Interviewer: What surface does this binder cover?

Designer: A largely helical patch, with adjoining loops, on a carrier domain-containing protein from unclassified Verrucomicrobiota. The structures and binding changes we discuss are a computer model's predictions, not observations.

Interviewer: The target sequence is MTNTAQRVRELAAEEFQVSANEVQPTSGPEDIKGWDSTAHMRLMARIEETFSVSLDIEEIVEMVTIQAIIDTIKAKIGKS

The starting antibody Fv is VH: QVQLQQPGAELVKPGASVKLSCKASGYTFTKHMMHWVKQRPGHGLEWIGEINTHSGRTNYNEKIQKKATLTADKSSSTAFMQLSSLTSEDSAVYYCARGISIFLIDVWGAGTTVTVSS VL: DILLTQSPAILSVSPGERVSFSCRASQSGLIFFHWYQQRTNGSPRLLIKYFQLLDSGIPSRFSGSGSGTDFTLSINSVESEDIANYYCQQEDGNYITFGSGTKLEIK

The two are predicted to dock like this:
């Protein structure tokens, strides 16, 4: 388990108000009740802060599974 | 190849109910919300509500009188909207439309024209 | 509640002209914003998603801009196939609303 993947799962569980066990790599908004557009945008802001990255709208709207979020962060920080 | 198939027309009497169907193909039905939208002749678009086709959870437009009940059948990849206690004001085109998650409506059916008349 | 007001109700232009469609939200707080085209006897078609991104297959003559409460759809050189009604749409985390619509006519 990478530091990025663990941190993303923790942040998502907090923002979506679910347990970390409910946050799976394939999970999307249809799988997690608390994953609405408001919670999505709050999560994006916390990701920018936590990982010191800048996300544009094209990236934000494609980050709709936990794995997609992890992959985007890794691409932004270079080689994690 | 994403398609939403709706019957073209329904003629119904005042006070009756009608159940409109929307058969999805070309994608995984349970991975996407389904929305329903009303359009009366000469009027704009009015969002009726949405259903999570995986869980069956619904969210309705609370600013209008509730006439609709949304359901989904996973085995046939078909969403349904039942309209009850119909009046002439319910005569409209009713669209189903696919949501990509809860954020975007991207594909629309051709619509079903419901005519309520004596 | 966020109401979307589109103006004008009708735009009448010559082929090749640039045209802009205005959509104004009654208050801030919307999360996502999109534009749709609906030709006569057709169903709505997604044009611009997420404020400014072209949907797949949409000609590059279409563009979207704006933020806060004021949003604009533009066609930089109108073609006859663009005759349609145009609707803005917002989502505020709970509900979806559509604008009143603007009809594009070609002289």
């Amino acid at each position: 388990m990478t530091n990025t993947a663990q941190r993303v799962r923790e942040l998502a569980a907090e923002e979506f108000q679910v347990s970390a066990n409910e946050v799976q790599p394939t999970s999307g908004p249809e799988d997690i009740k608390g994953w609405d557009s408001t919670a999505h945008m709050r999560l994006m802001a916390r990701i920018e802060e936590t990982f010191s990255v800048s996300l544009d709208i094209e990236e934000i709207v494609e980050m709709v599974t936990i794995q997609a979020i992890i992959d985007t962060i890794k691409a932004k920080i270079g080689k994690s | 190849q994403v398609q939403l198939q709706q019957p073209g027309a329904e003629l119904v009497k005042p006070g009756a109910s009608v159940k409109l169907s929307c058969k999805a193909s070309g994608y995984t039905f349970t991975k996407h919300m389904m929305h329903w939208v009303k359009q009366r002749p000469g009027h704009g678009l009015e969002w009726i509500g949405e259903i999570n086709t995986h869980s069956g959870r619904t969210n309705y437009n609370e600013k209008i009188q509730k006439k609709a009940t949304l359901t989904a059948d996973k085995s046939s990849s078909t969403a349904f909207m039942q309209l009850s206690s119909l009046t002439s004001e319910d005569s409209a085109v009713y669209y189903c439309a696919r949501g990509i998650s809860i954020f975007l409506i991207d594909v629309w059916g051709a619509g079903t024209t419901v005519t309520v008349s004596s | 509640d966020i109401l979307l007001t589109q103006s004008p109700a009708i735009l009448s232009v010559s082929p090749g002209e640039r045209v802009s469609f205005s959509c104004r939200a009654s208050q801030s707080g919307l999360i996502f914003f999109h534009w749709y085209q609906q030709r006569t006897n057709g169903s709505p078609r997604l044009l611009i998603k997420y404020f400014q991104l072209l949907d797949s297959g949409i000609p590059s003559r279409f563009s979207g801009s704006g933020s806060g409460t004021d949003f604009t759809l533009s066609i930089n050189s109108v073609e006859s196939e663009d005759i349609a009604n145009y609707y803005c749409q917002q989502e505020d985390g709970n509900y979806i609303t559509f604008g009143s619509g603007t009809k594009l006519e070609i002289k």

How do we name residues?

Designer: H: and L: mark the binder's heavy and light chains, each numbered sequentially. Target residues have no prefix.

Interviewer: Take H:F103L+L:Y50F+L:E91D. H:Phe103 in CDR-H3 rests against Pro29, Ser37, His40 and Val64, L:Tyr50 in CDR-L2 touches Val61, and L:Glu91 in CDR-L3 hydrogen-bonds to Ser37. Does this candidate stick better?

Designer: No, predicted binding is far worse, and the model cannot place the binder reliably. Losing a ring, a hydroxyl or the glutamate's reach could each matter, but their effects cannot be separated.

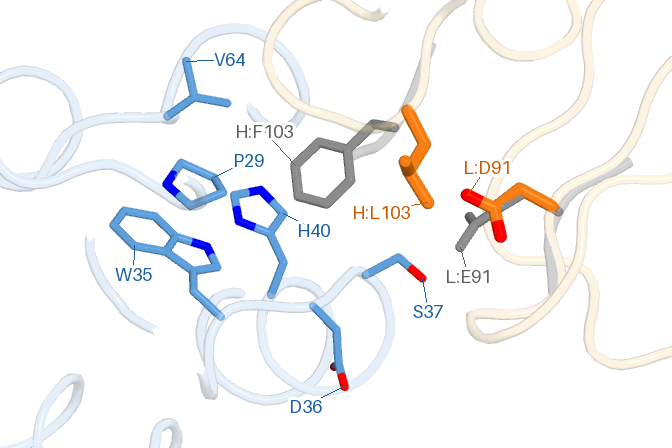
H:F103L and L:E91D overlaid on the parent's pose near Pro29, Ser37 and His40, with old side chains gray, new ones orange and target residues blue. These views use one predicted model apiece and draw its polar contacts as dashes; some don't hold up in repeat predictions, and the text doesn't count them.

Interviewer: Is H:T30K+L:I31S+L:F32W favourable? H:Thr30 in CDR-H1 grazes Glu30. In CDR-L1, L:Ile31 meets Ser37, while L:Phe32 lies against Ser37, Met41 and Val61.

Designer: It is predicted to be very unfavourable, with no dependable binding geometry. Serine may give up useful packing, or tryptophan may crowd the helices, though no single mutation can be blamed.

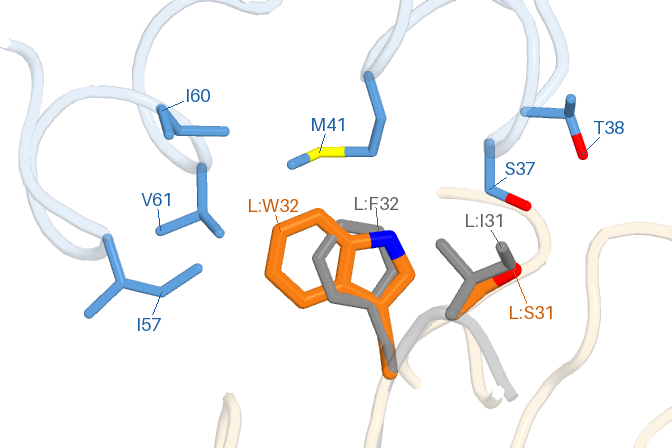
L:F32W and L:I31S overlaid on the parent's pose beside Ser37, Met41 and Val61.

Interviewer: H:Arg57 in CDR-H2 lies along Lys33, bringing positive charges together. What is H:R57Y likely to do?

Designer: Likely nothing to predicted binding. Tyrosine keeps the contact without the repulsion. Meanwhile H:Ile102 moves from Asp36 to His40 and Val64, and H:Phe103 lets go of Val64. Perhaps the repulsion costs little, or the changes cancel. We keep the starting design.

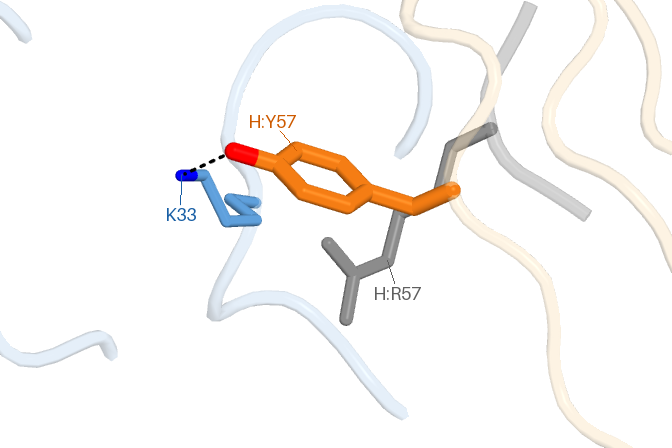
H:R57Y beside Lys33.

Interviewer: Does binding rise with H:I102L+L:E91S? In the parent, H:Ile102 in CDR-H3 touches Asp36, and L:Glu91 bonds to Ser37.

Designer: No, it falls sharply in the prediction, and no convincing complex emerges. Both candidates that shorten L:Glu91 fare badly, which makes that position a suspect, but each carries other mutations.

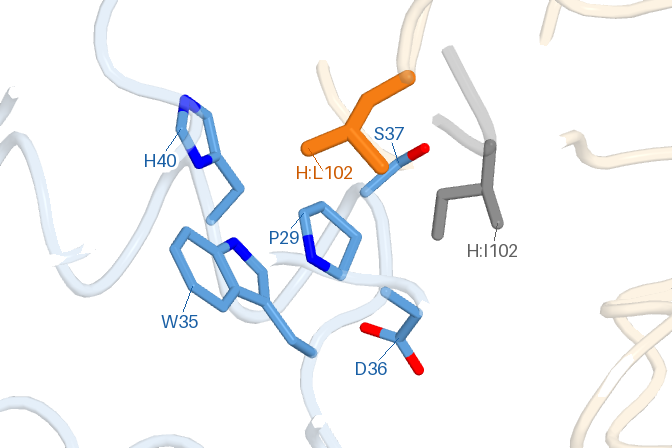
H:I102L near Trp35, Asp36 and Ser37.

Interviewer: Consider H:R57Y+H:S101G+L:Q52R. H:Arg57 lies against Lys33, H:Ser101 in CDR-H3 against Pro29, and L:Gln52 in CDR-L2 just reaches Ile57. Does the interface fit better?

Designer: Yes, modelled binding improves, and this becomes the parent. H:Tyr57 stays on Lys33, H:Gly101 brushes Pro29 and Val64, and L:Arg52 brushes Ile57 and Glu58. H:Ile102 leaves Asp36 for Ser37, His40 and Val64, while H:Phe103 releases His40 and Val64.

Glycine may let the loop settle, and arginine may benefit from the nearby acid. Since H:R57Y alone is neutral, the gain presumably needs at least one of those.

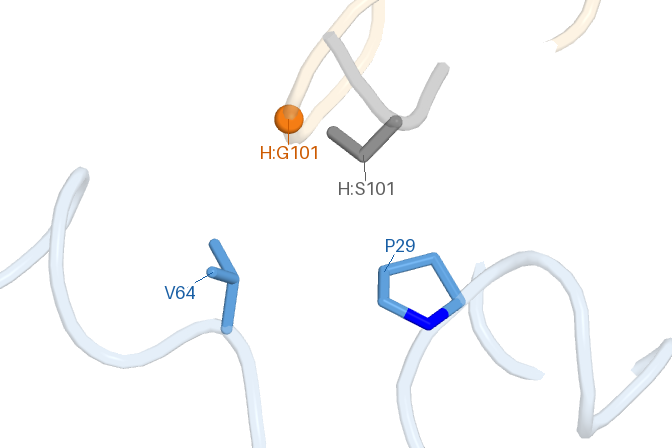
H:S101G near Pro29 and Val64.

Interviewer: H:Ile102 now sits against Pro29, Ser37, His40 and Val64. Would H:I102L alone mature affinity?

Designer: No, predicted affinity stays flat, so it is not kept. Leucine holds His40 and Val64 and exchanges Pro29 and Ser37 for Val61. The two side chains are equally large and similarly hydrophobic, so this looks like an even trade.

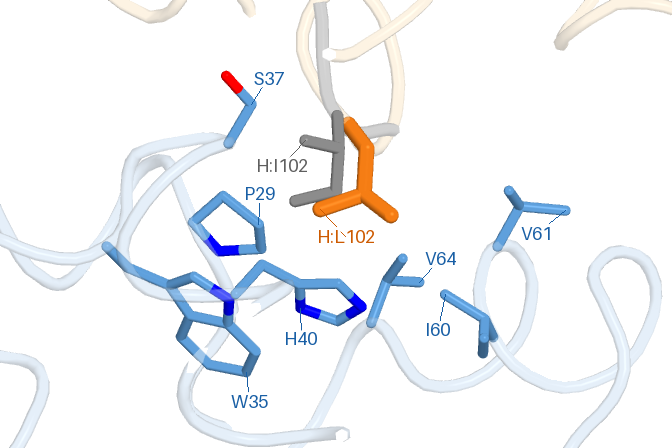
H:I102L among His40, Val61 and Val64.

Interviewer: What about H:Y57D+H:I102H+L:F32K? These replace the tyrosine on Lys33, that same isoleucine, and the phenylalanine on Ser37, Met41 and Val61. Is the hold tighter?

Designer: No, computed binding is worse, despite new polar bonds. H:Asp57 forms a salt bridge with Lys33, L:Lys32 stays by Ser37 and hydrogen-bonds to Thr38, and the H:Gly101 backbone bonds to Glu30. H:Phe103 also picks up Pro29 and His40.

However, H:His102 makes no lasting contact, position L:32 gives up Met41 and Val61, and L:Ile31 leaves Ser37. The polar gains probably fail to repay the lost hydrophobic packing.

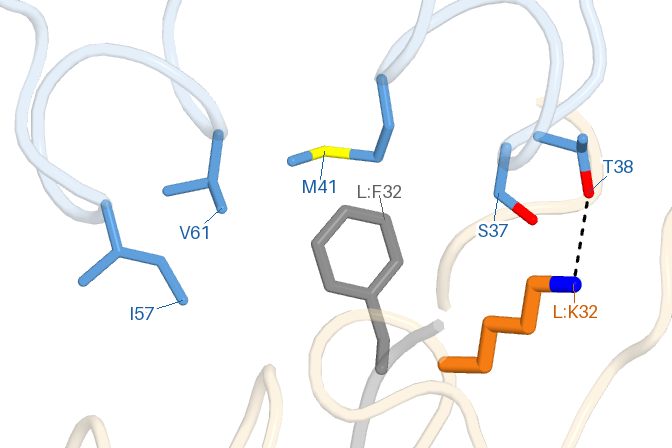
L:F32K near Ser37, Thr38, Met41 and Val61.

Interviewer: Is H:I102L+L:E91S+L:N94K a favourable change? H:Ile102 covers Pro29, Ser37, His40 and Val64, L:Glu91 bonds to Ser37, and L:Asn94 in CDR-L3 has no regular partner on the target.

Designer: No, the prediction is strongly unfavourable, and the binder's placement is uncertain. H:I102L alone is tolerated in this parent, which points to the light chain. L:E91S is common to this and an earlier setback, though the lysine may contribute.

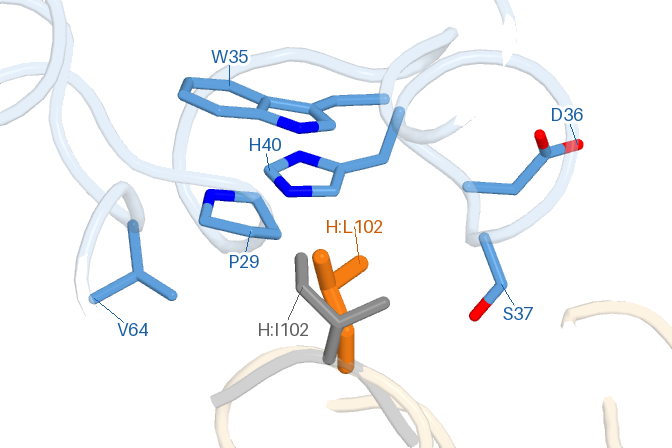
H:I102L near Pro29, His40 and Val64.

Interviewer: L:Asp55 in CDR-L2 makes no steady contact with the target. What should we expect from L:D55E?

Designer: Likely no change in modelled binding. Glutamate keeps the charge and also stays clear of the target. Elsewhere, H:Met33 gains Glu30 and L:Phe51 loses Ile57, with no evident net benefit. The parent stays.

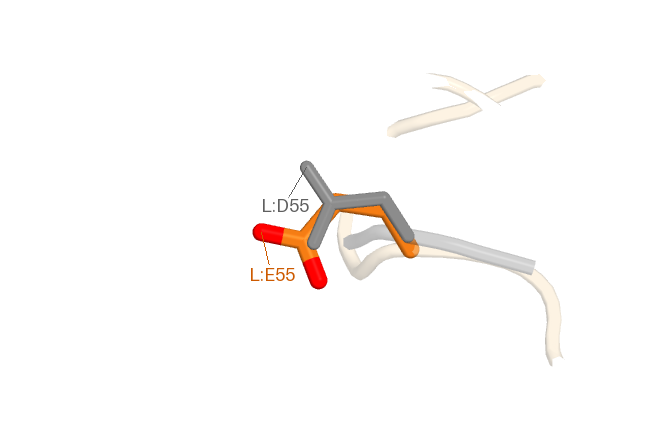
L:D55E, with no target residue close enough to draw.

Interviewer: H:Ile100 is in CDR-H3, yet it too lacks a stable target contact. Does binding rise after H:I100A?

Designer: No, it is predicted to stay level. Alanine does not engage the target either, and H:Ile102 slips off Ser37. The larger side chain appears dispensable for binding, but removing it earns nothing, so we leave it.

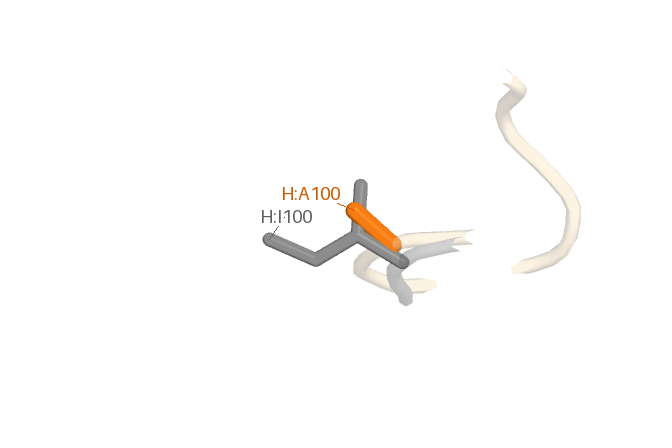
H:I100A, with no target residue within drawing range.

Interviewer: L:Tyr50 rests on Val61. Does L:Y50P improve complementarity?

Designer: No, predicted binding worsens greatly, and the model finds no trustworthy pose. Proline removes the aromatic ring and constrains the backbone, and either could disturb how CDR-L2 meets the helix.

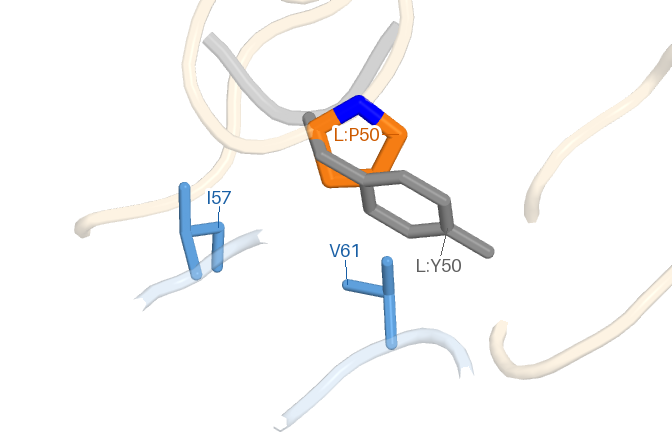
L:Y50P overlaid on the parent's pose near Ile57 and Val61.

Interviewer: Would H:Y57F+L:Y50H mature affinity? The tyrosines being replaced touch Lys33 and Val61, respectively.

Designer: No, it erodes predicted affinity. Both new rings keep those partners, so the contacts do not explain the loss. The smaller, more polar histidine may suit valine less well, but the hydroxyl removed at H:57 could matter too.

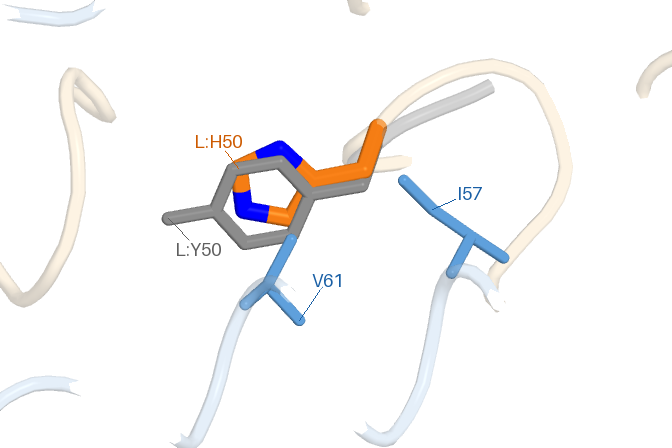
L:Y50H beside Ile57 and Val61.

Interviewer: Does L:Y50I, replacing that same ring on Val61, make the binder stick better?

Designer: No, binding is expected to be much worse, with no reliable docking arrangement. Hydrophobicity alone is evidently insufficient. The position seems to depend on tyrosine's shape, and possibly its hydroxyl, since the candidate containing L:Y50F also does badly, albeit with other mutations.

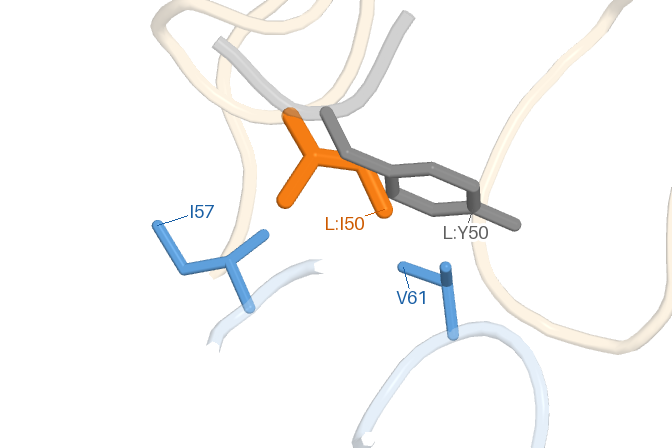
L:Y50I near Ile57 and Val61.

Interviewer: Is H:I102L+L:F51I favourable? H:Ile102 contacts Pro29, Ser37, His40 and Val64, and L:Phe51 in CDR-L2 leans on Ile57.

Designer: Yes, it is predicted to be favourable and becomes the parent. H:Leu102 nestles among Pro29, His40, Val61, Met63 and Val64, while L:Ile51 only skims Ile57. H:Phe103 gains Pro29, Trp35 and His40, although L:Ile31 loses Ser37 and L:Phe32 loses Val61.

Because leucine alone is neutral, the smaller residue at L:51 may allow CDR-H3 to seat better. We cannot tell whether L:F51I would help by itself.

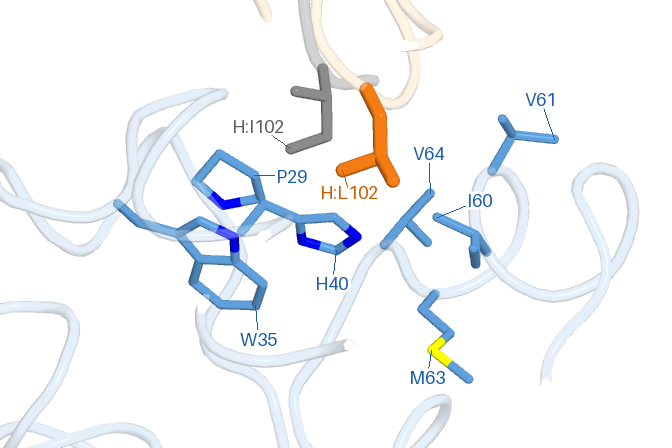
H:I102L among Pro29, His40, Val61, Met63 and Val64.

Interviewer: L:Asp92 in CDR-L3 has no persistent target contact. What is L:D92L likely to do?

Designer: Likely enhance binding, according to the model, so it is carried forward. Leucine lightly touches Ser37 and Thr38, and L:Phe32 gains His40. Removing a charge may make it easier for this edge to lie against the target.

The hydrogen bond from L:Glu91 to Ser37 disappears, so that bond is not essential here. Any cost of shortening that glutamate may instead involve loop structure.

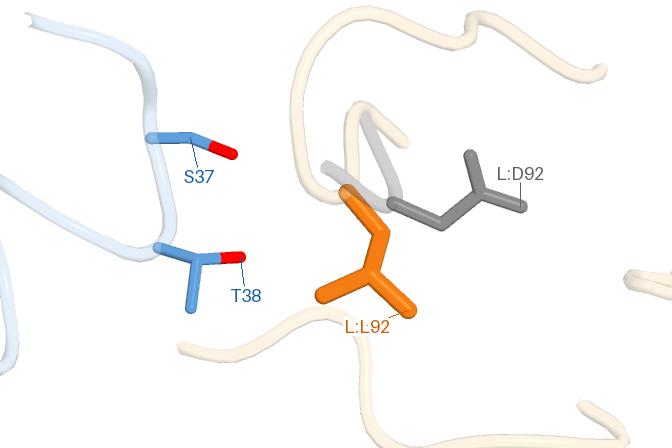
L:D92L beside Ser37 and Thr38.

Interviewer: Which design comes out best overall?

Designer: The one carrying H:R57Y+H:S101G+H:I102L+L:F51I+L:Q52R+L:D92L. It has a confidently modelled interface and is predicted to bind far better than the starting design.

Its sequence is VH: QVQLQQPGAELVKPGASVKLSCKASGYTFTKHMMHWVKQRPGHGLEWIGEINTHSGYTNYNEKIQKKATLTADKSSSTAFMQLSSLTSEDSAVYYCARGIGLFLIDVWGAGTTVTVSS VL: DILLTQSPAILSVSPGERVSFSCRASQSGLIFFHWYQQRTNGSPRLLIKYIRLLDSGIPSRFSGSGSGTDFTLSINSVESEDIANYYCQQELGNYITFGSGTKLEIK

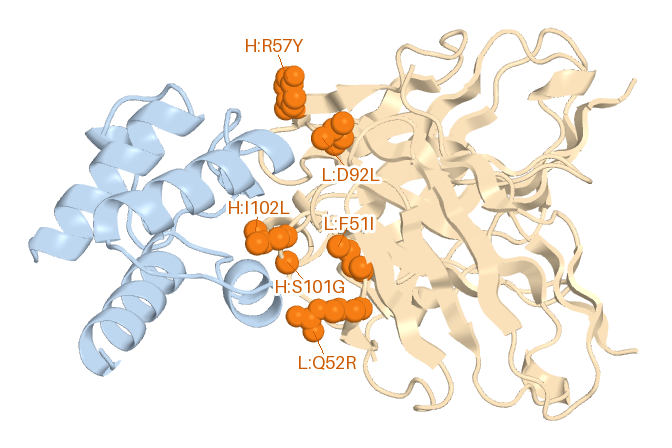
The whole final complex, with the target pale blue, the binder pale orange and side chains that differ from the start as orange spheres.

Interviewer: What does this target want from a binder?

Designer: The predictions favour a hydrophobic, aromatic centre. H:Leu102 covers the patch around Pro29, His40, Val61, Met63 and Val64. H:Phe103 spans Pro29 and the stretch from Trp35 to His40, L:Phe32 meets Ser37, His40 and Met41, and L:Tyr50 rests on Val61. Nonpolar CDR-L1 residues extend this, with L:Leu30 on Met41 and L:Ile31 on Ile57 and Ile60.

Around that centre, H:Asn52 hydrogen-bonds to the Glu30 backbone, H:Tyr57 lies along Lys33, and L:Arg52 forms a salt bridge with Glu58. The L:Gly93 backbone bonds to Ser37 and Thr38, beside L:92, where leucine is preferred to aspartate.

The predictions argue against replacing L:Tyr50 and, less conclusively, against shortening L:Glu91 or trading central packing for polar bonds. They also favour revisiting neutral mutations in combination, since both H:R57Y and H:I102L enter the best design alongside other changes.